Target: nicotinamide N-methyltransferase from Helotiales.

Target sequence: MSRVLTDKIRVEPEFTEPEDYLQTSLSVLFPDDIQNQHGDRDQHIVYTSPTLGEIILELSAPAGEKGRLLFAHYLWNAGLQLAELFEDGDGKRGGRERWEVTGESVLEVGSGTGLAGIVTALMGAKEVVLSDYPDENVLANLRKNVAKNIEANGFGDVTVQGHEWGVLDDQFSIDNKERFTRVIASDCLWMPWQHENLLKSIRWFLKEDGRAWICAGFHTGRELMRGFFEEEKLAAAGLEIESIYERDANGVEREWVTDRGAEDRDAIARKRWLVIAILKRR

Starting minibinder sequence: MKITEEEIRAIIEFFYLDFLSDTDDEEENKKRIDELFDLALENIDEFKEVLRKAQNPETVADYLRKLLQ

Predicted starting complex, target first:
Amino acid sequence: MSRVLTDKIRVEPEFTEPEDYLQTSLSVLFPDDIQNQHGDRDQHIVYTSPTLGEIILELSAPAGEKGRLLFAHYLWNAGLQLAELFEDGDGKRGGRERWEVTGESVLEVGSGTGLAGIVTALMGAKEVVLSDYPDENVLANLRKNVAKNIEANGFGDVTVQGHEWGVLDDQFSIDNKERFTRVIASDCLWMPWQHENLLKSIRWFLKEDGRAWICAGFHTGRELMRGFFEEEKLAAAGLEIESIYERDANGVEREWVTDRGAEDRDAIARKRWLVIAILKRR
Amino acid sequence: MKITEEEIRAIIEFFYLDFLSDTDDEEENKKRIDELFDLALENIDEFKEVLRKAQNPETVADYLRKLLQ
């Protein structure tokens, strides 16, 4: 049986009511319909690494008693894919060296649960800054996940920081201009109105010989997301593509293209594919 | 923030189908997407602020659930 990207995760505690099982069993009934988000309130997600052990990711607590509000920094397939690349490399696309993190200075933007950034720290990055929108609840959950999975001894400097994309006149941005050798953006492309702001942040923080690691699902559709990778937009930001390709949940790879016709309108097909890209400074 | 109505509708469709829908009935989903789109436009300044802050999809999904209440 093909190994599916989501085989590395489980949710704890497991669902205990029959109606809860119905939602998780949809992929059994519709085997091509891959889950692209994971977890629910009162649960945590366990990422199981053969080399790092278990990484436990807490989800945001639900608001009040309304029940209609779900709080979660869901674990998204793009974060899972980056974690796999950091651990195992990409034998098809330049192997482990391309995704090596040992000794690197890493910034993650839009960290969510923090899985990708946490994995870089556990894999030996010299320092890691995990960042997200400067909202108290978002950052508190991220700090909890760092504290839970990063022991004080034996790891590099790992911090959590608020950062609003494109806002570069605050103290953190001033202190860290062109300082990071790696910048990670996992599932940050679903907002086309933020593409220029995100590119500004990536370019600002990226050291001259650094690399940005981009992985994203096609959440708002290829047509809206492809603009991030337009050569003119990248060049205006001082960046260019070093590598770009697509990979599905089963590890099947294909070239990046800007239009896939009817597939781009098929929600099931859209959920299976990720774009994987490496950007560098021009 | 520059965001077109087409982009707003694409965002609404993504979030409704991936986070909010509990059926595969295309007519029902289209009706609820149209309703949610109209609600977002009625609250456009607030919606834009949510979108400006959101670096993760969950924030937008939670806001849209609130609009449907």
């Amino acid at each position: 049986m093909s190994r599916v990207l989501t085989d590395k995760i489980r949710v704890e505690p497991e669902f205990t009511e029959p109606e809860d099982y119905l939602q998780t069993s949809l992929s059994v009934l519709f085997p091509d319909d891959i889950q692209n988000q994971h977890g629910d309130r009162d649960q945590h997600i366990v990422y199981t690494s053969p080399t790092l052990g278990e990484i436990i990711l807490e989800l945001s607590a639900p608001a009040g008693e309304k029940g209609r509000l779900l709080f979660a920094h869901y674990l998204w397939n793009a974060g899972l894919q980056l974690a796999e690349l950091f651990e195992d490399g990409d034998g098809k696309r330049g192997g482990r060296e391309r995704w090596e993190v040992t000794g690197e200075s890493v910034l993650e933007v839009g960290s969510g649960t923090g899985l990708a950034g946490i994995v870089t720290a556990l894999m030996g990055a010299k320092e890691v800054v995990l960042s997200d929108y400067p909202d108290e609840n978002v950052l508190a959950n991220l700090r909890k996940n760092v504290a839970k999975n990063i022991e004080a001894n034996g790891f590099g400097d790992v911090t959590v920081q608020g950062h609003e994309w494109g806002v570069l006149d605050d103290q953190f941005s001033i202190d860290n201009k062109e300082r990071f050798t790696r910048v990670i953006a996992s599932d940050c492309l679903w907002m086309p109105w933020q593409h220029e702001n995100l590119l500004k942040s990536i370019r600002w923080f990226l050291k001259e010989d650094g690399r940005a690691w981009i992985c994203a699902g096609f959440h708002t559709g290829r047509e809206l997301m492809r603009g991030f990778f337009e050569e003119e937009k990248l060049a205006a930001a001082g960046l260019e593509i070093e590598s770009i390709y697509e990979r599905d949940a089963n590890g099947v790879e294909r070239e990046w293209v800007t239009d896939r016709g009817a597939e781009d309108r098929d929600a099931i097909a859209r959920k299976r594919w990720l774009v994987i890209a490496i950007l560098k400074r021009r | 923030m520059k965001i077109t109505e087409e982009e707003i509708r694409a965002i609404i469709e993504f979030f409704y189908l991936d986070f909010l829908s509990d059926t595969d009935d295309e007519e029902e989903n289209k009706k609820r997407i149209d309703e949610l789109f109209d609600l977002a436009l009625e609250n456009i300044d607030e919606f834009k602020e949510v979108l400006r802050k959101a670096q993760n999809p969950e924030t937008v999904a939670d806001y849209l659930r609130k609009l449907l209440q």

All structures and outcomes here were computed from models of the binding interface, not measured.

## Step 1: R52M

R52M, in the binder's third helix, left predicted affinity about the same and was not kept. Arg52 had only grazed the target's Tyr133, Glu164 and Gln194. In a shifted pose, Met52 hydrogen-bonded to Gln194 through its backbone, a bond that needs no particular side chain.

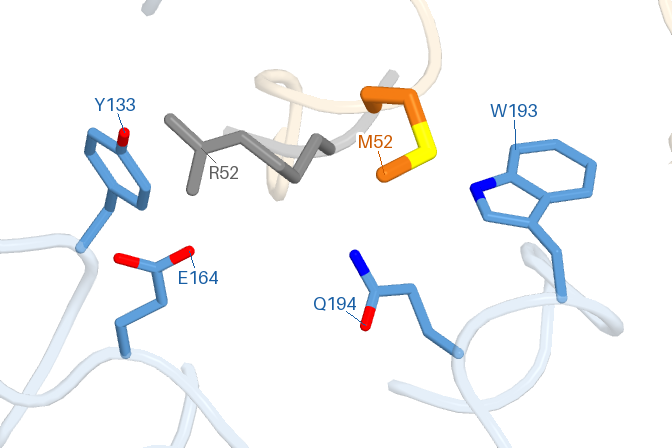
R52M, with the old side chain in gray, the new one in orange, and target residues Tyr133, Glu164, Trp193 and Gln194 in blue. Here and below, any dashes link polar atoms that lie close in one sampled model; some don't hold up in repeat predictions, and the text doesn't count them.

## Step 2: A54Q

With A54Q, in the loop after helix 3, the binder ranked about level with the start, so alanine stayed. Both residues made only marginal contact with the target's Trp190 and Met191, and the longer, polar side chain found no new partner.

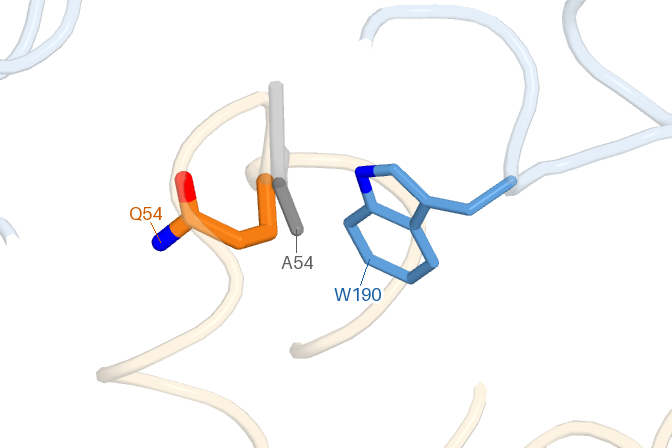
A54Q beside the target's Trp190.

## Step 3: D18E

Predicted affinity hardly moved with D18E in helix 1, and the substitution was set aside. Asp18 had brushed the target's Gln37 and Lys271. Glutamate, carrying the same charge one carbon farther out, touched target residues Asn36, Gln37 and Trp76 just as lightly.

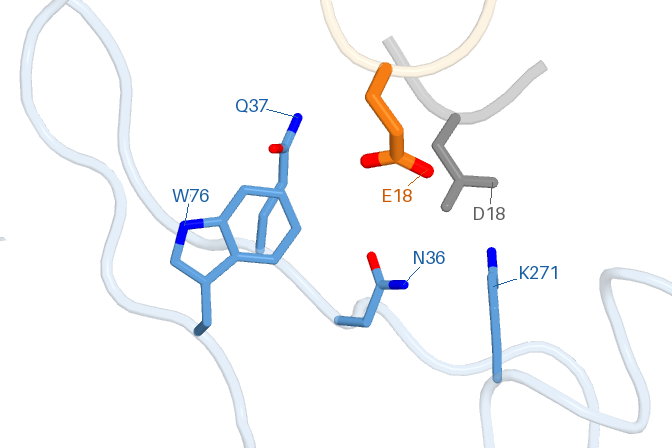
D18E with target residues Asn36, Gln37, Trp76 and Lys271.

## Step 4: Q55N

The loop substitution Q55N was expected to bind about as well as the start and was not adopted. Gln55 had rested against the target's Tyr133. With the shorter amide, the binder shifted and Asn55 lay against the target's Ala72, apparently an even trade.

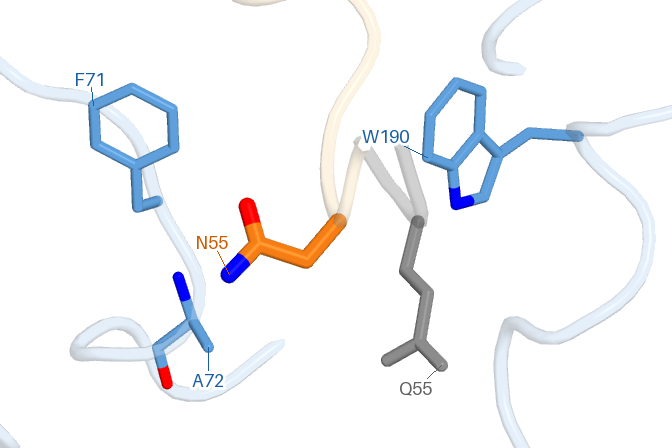
Q55N, with the old binder overlaid on the new pose, near target residues Phe71, Ala72 and Trp190.

## Step 5: K53S

K53S, in helix 3, made no real difference to the ranking, leaving the start as the best design so far. Lys53 had no consistent partner, whereas Ser53 sat against the target's Tyr133. This added contact brought no clear advantage.

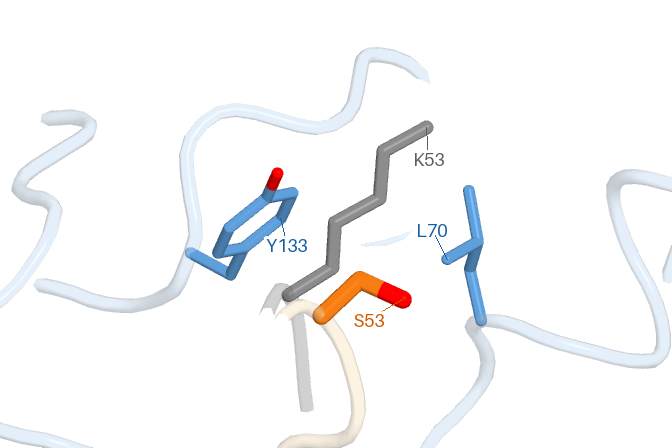
K53S with the target's Leu70 and Tyr133.

## Step 6: N56Q

Predicted affinity rose with N56Q, in the loop between helices 3 and 4, and the substitution was carried forward. Asn56 had only skimmed the target's Trp190. Gln56 lay against the target's Gly112 and hydrogen-bonded to its Asp132 and the backbone of its Gly110. The binder's neighbouring Gln55 also gained a hydrogen bond to the backbone of target Tyr133. One extra carbon probably brought the amide within reach of this glycine-rich loop, where the lack of side chains leaves the backbone accessible.

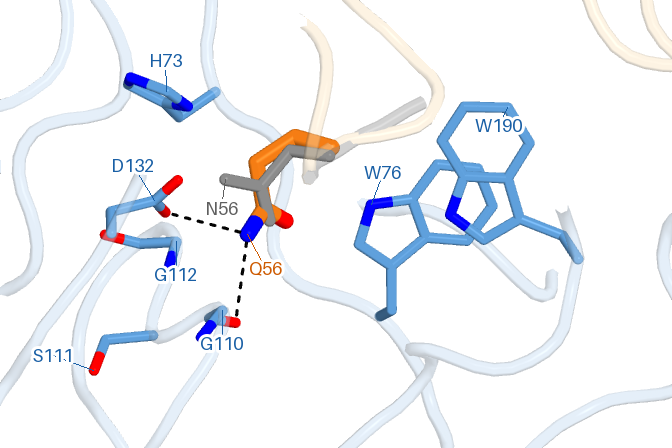
N56Q among target residues including Gly110, Gly112, Asp132 and Trp190.

## Step 7: Q56E

At the same loop position, Q56E ranked worse than the best design so far and was dropped. Gln56 had engaged the target's Gly110, Gly112 and Asp132, but the glutamate variant could not be placed reliably, so its contacts are uncertain. A plausible explanation is that glutamate, though similar in size, cannot donate hydrogen bonds as the amide does and would bring a negative charge toward Asp132.

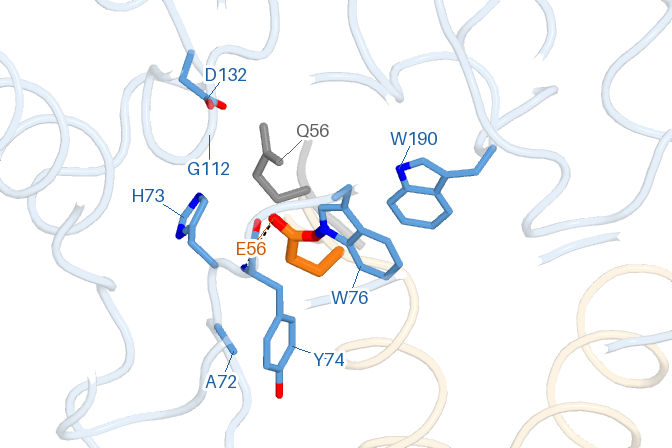
Q56E with target residues including Trp76, Gly112, Asp132 and Trp190.

## Step 8: Q55V

Q55V, one position earlier in the loop, was expected to be a weaker binder, so glutamine stayed. Gln55 had nestled against the target's Asp132, Tyr133 and Trp165, hydrogen-bonding to Trp165 and to the target backbone at Tyr133 and His163. Valine, short and nonpolar, retained only the packing with Tyr133.

The pose also moved, costing the binder's Arg52 and Gln56 their hydrogen bonds to target Tyr133 and Gly110, respectively. New contacts, including those of binder Glu7 and Ala10 with target Leu224, apparently could not replace this polar network.

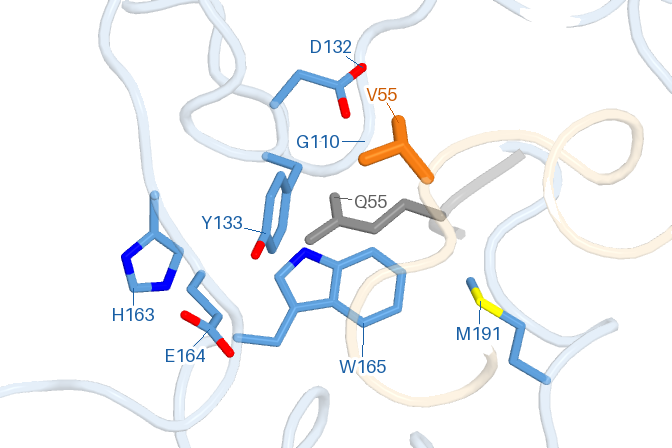
Q55V surrounded by target residues including Asp132, Tyr133, His163 and Trp165.

## Step 9: I3K

Predicted affinity fell with I3K, in the binder's N-terminal loop, and the change was discarded. Ile3 had leaned on the target's Trp193. Lys3 found no lasting contact, and the binder's Met1 lost its hold on Trp193 too. A charged side chain probably favored solvent over the ring, loosening this hydrophobic patch.

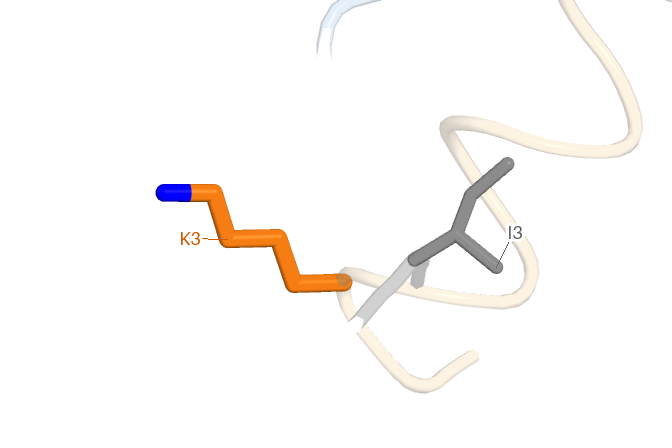
I3K, with the old binder overlaid on the new pose and no target residue near enough to be drawn.

## Step 10: I3V

With I3V at the same position, predicted affinity increased greatly, giving a new best design so far. Val3 kept isoleucine's contact with target Trp193, but the binder settled differently. Its Phe15 met target His219, and the backbones of its Asp18 and Gln55 hydrogen-bonded to target Lys271 and Trp190, respectively. The binder's Gln56 gave up its bond to target Asp132.

Together with the lysine result, this suggests that position 3 needed a nonpolar side chain, and that a smaller one allowed a better fit elsewhere.

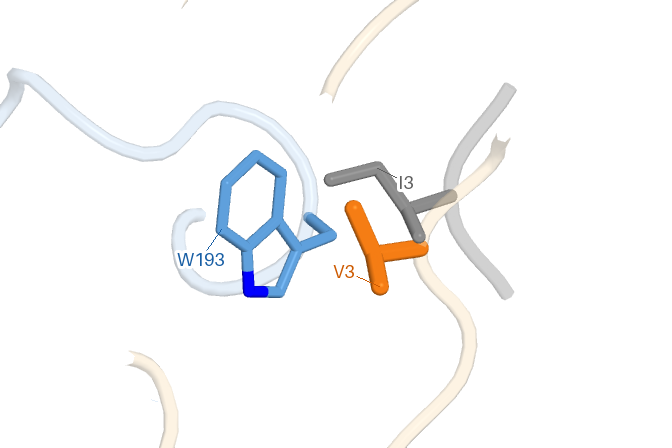
I3V next to the target's Trp193.

## Step 11: R52F

R52F, in helix 3, ranked far worse and was not kept. In the best design so far, Arg52 both lay against the target's Tyr133 and hydrogen-bonded to it. Phe52 instead rested on target Glu164 and bonded through its own backbone to target Gln194. As the pose shifted, binder Gln56 regained its bond to Asp132, but binder Phe15 lost target His219 and binder Asp18 lost target Lys271.

Methionine had been tolerated here in step 1, when arginine was scarcely engaged. The cost may therefore reflect arginine's greater role by this stage, the bulk of the ring, or both.

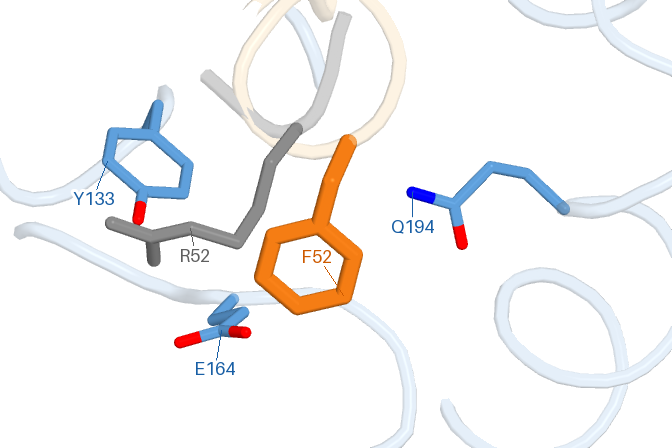
R52F with target residues Tyr133, Glu164 and Gln194.

## Step 12: D62K

The charge reversal D62K, in helix 4, was expected to be a stronger binder and was carried forward. Neither aspartate nor lysine held a consistent contact with the target in this comparison, so direct contacts did not explain the gain.

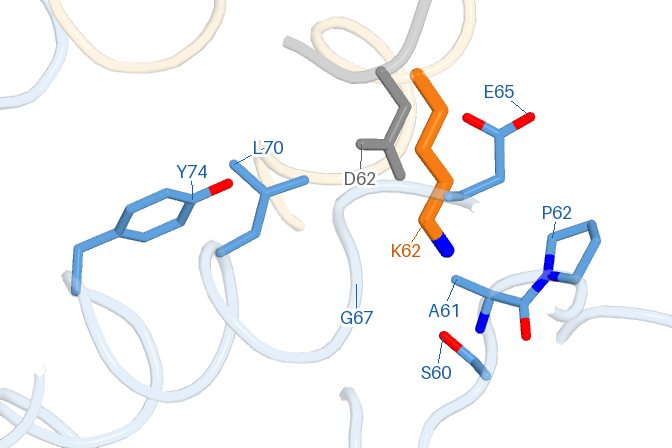
D62K near target residues including Ser60, Ala61, Pro62 and Glu65.

## Step 13: F15V

Predicted affinity was higher with F15V in helix 1, which joined the best design so far. Phe15 had pressed against the target's Trp190, His219 and Thr220, whereas Val15 had no regular partner. The binder shifted, and its Phe14 left target Gly221 and Arg270 to take up Trp190 and His219.

Removing one ring may have let its neighbour fit that surface better. The gain came even though binder Asp18 lost a salt bridge to target Arg270 and binder Glu6 approached the target's similarly charged Glu223.

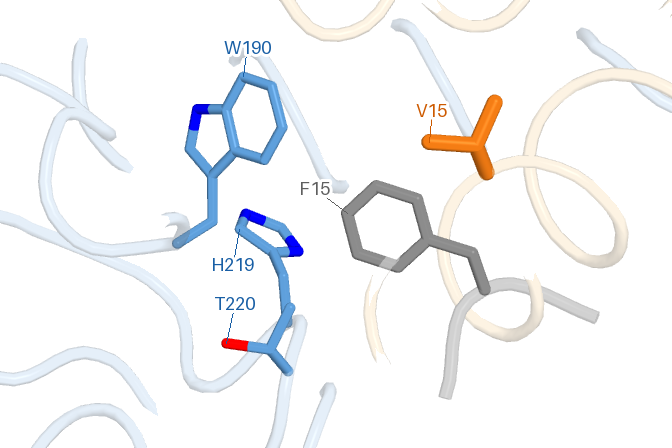
F15V with target residues Trp190, His219 and Thr220.

## Step 14: Q56T

Q56T, in the loop before helix 4, made predicted affinity fall steeply, so glutamine was retained. By now Gln56 again bonded to both the target's Asp132 and its Gly110 backbone while lying against Gly112. Thr56 only grazed those residues and target Trp190. Like asparagine, threonine is polar but was probably too short to make these bonds.

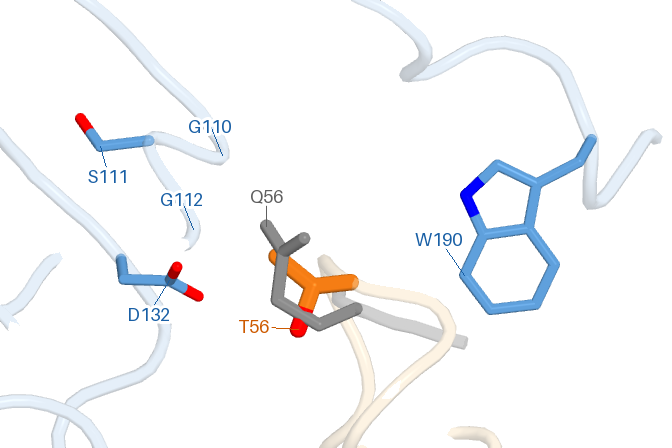
Q56T with target residues Gly110, Ser111, Gly112, Asp132 and Trp190.

## Step 15: R65W

The ranking was essentially unchanged by R65W in helix 4, and arginine stayed. Arg65 had lain against the target's Pro62 and hydrogen-bonded to the backbone of its Ala63, while Trp65 made no persistent contact. Those interactions seem to have contributed little.

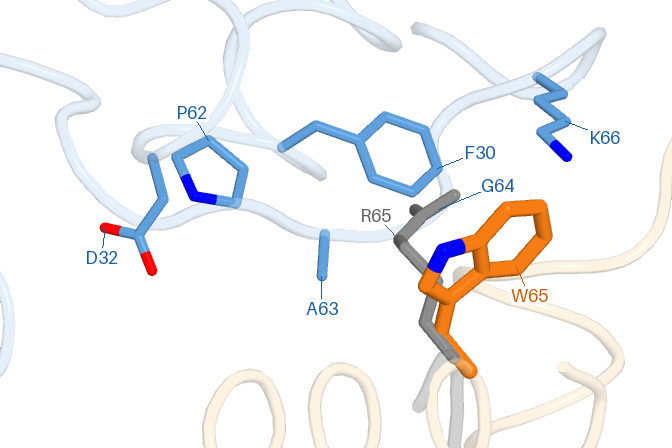
R65W near target residues including Pro62, Ala63, Gly64 and Lys66.

## The resulting design

The best design overall combined I3V, F15V, N56Q and D62K. It ranked far better than the start, and its interface was predicted with confidence.

Final sequence: MKVTEEEIRAIIEFVYLDFLSDTDDEEENKKRIDELFDLALENIDEFKEVLRKAQQPETVAKYLRKLLQ

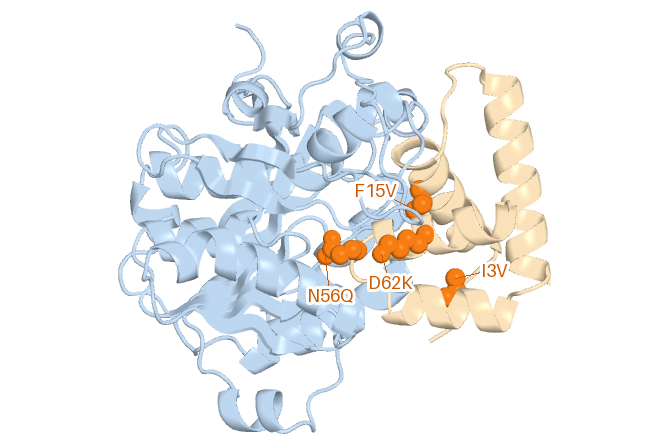
The final complex, with the target in pale blue, the binder in pale orange and the side chains that differ from the start as orange spheres.

## What this target wants from a binder

The predictions favored glutamines at binder positions 55 and 56. Gln55 hydrogen-bonded to the target's Tyr133, His163 and Trp165, and Gln56 to its Gly110 and Asp132. At 56, both shorter side chains and glutamate ranked worse. At 55, valine ranked worse, while asparagine was neutral but was tried only before this network formed.

They also favored nonpolar cover for two target tryptophans: binder Met1, Val3, Ile11 and Leu51 on Trp193, and binder Ile11, Phe14, Pro57 and Val60 on Trp190. Bigger was not always better, since valine outranked isoleucine at 3 and phenylalanine at 15.

Arginine suited binder position 52, where it ended with a hydrogen bond to target Tyr133 and a salt bridge to target Glu164. Lysine was preferred to aspartate at 62, and touched the target's Ser60 and Pro62 in the final model, though not when first introduced.

On these predictions, the changes to avoid are lysine at 3, phenylalanine at 52, and replacing either loop glutamine once its hydrogen bonds are in place.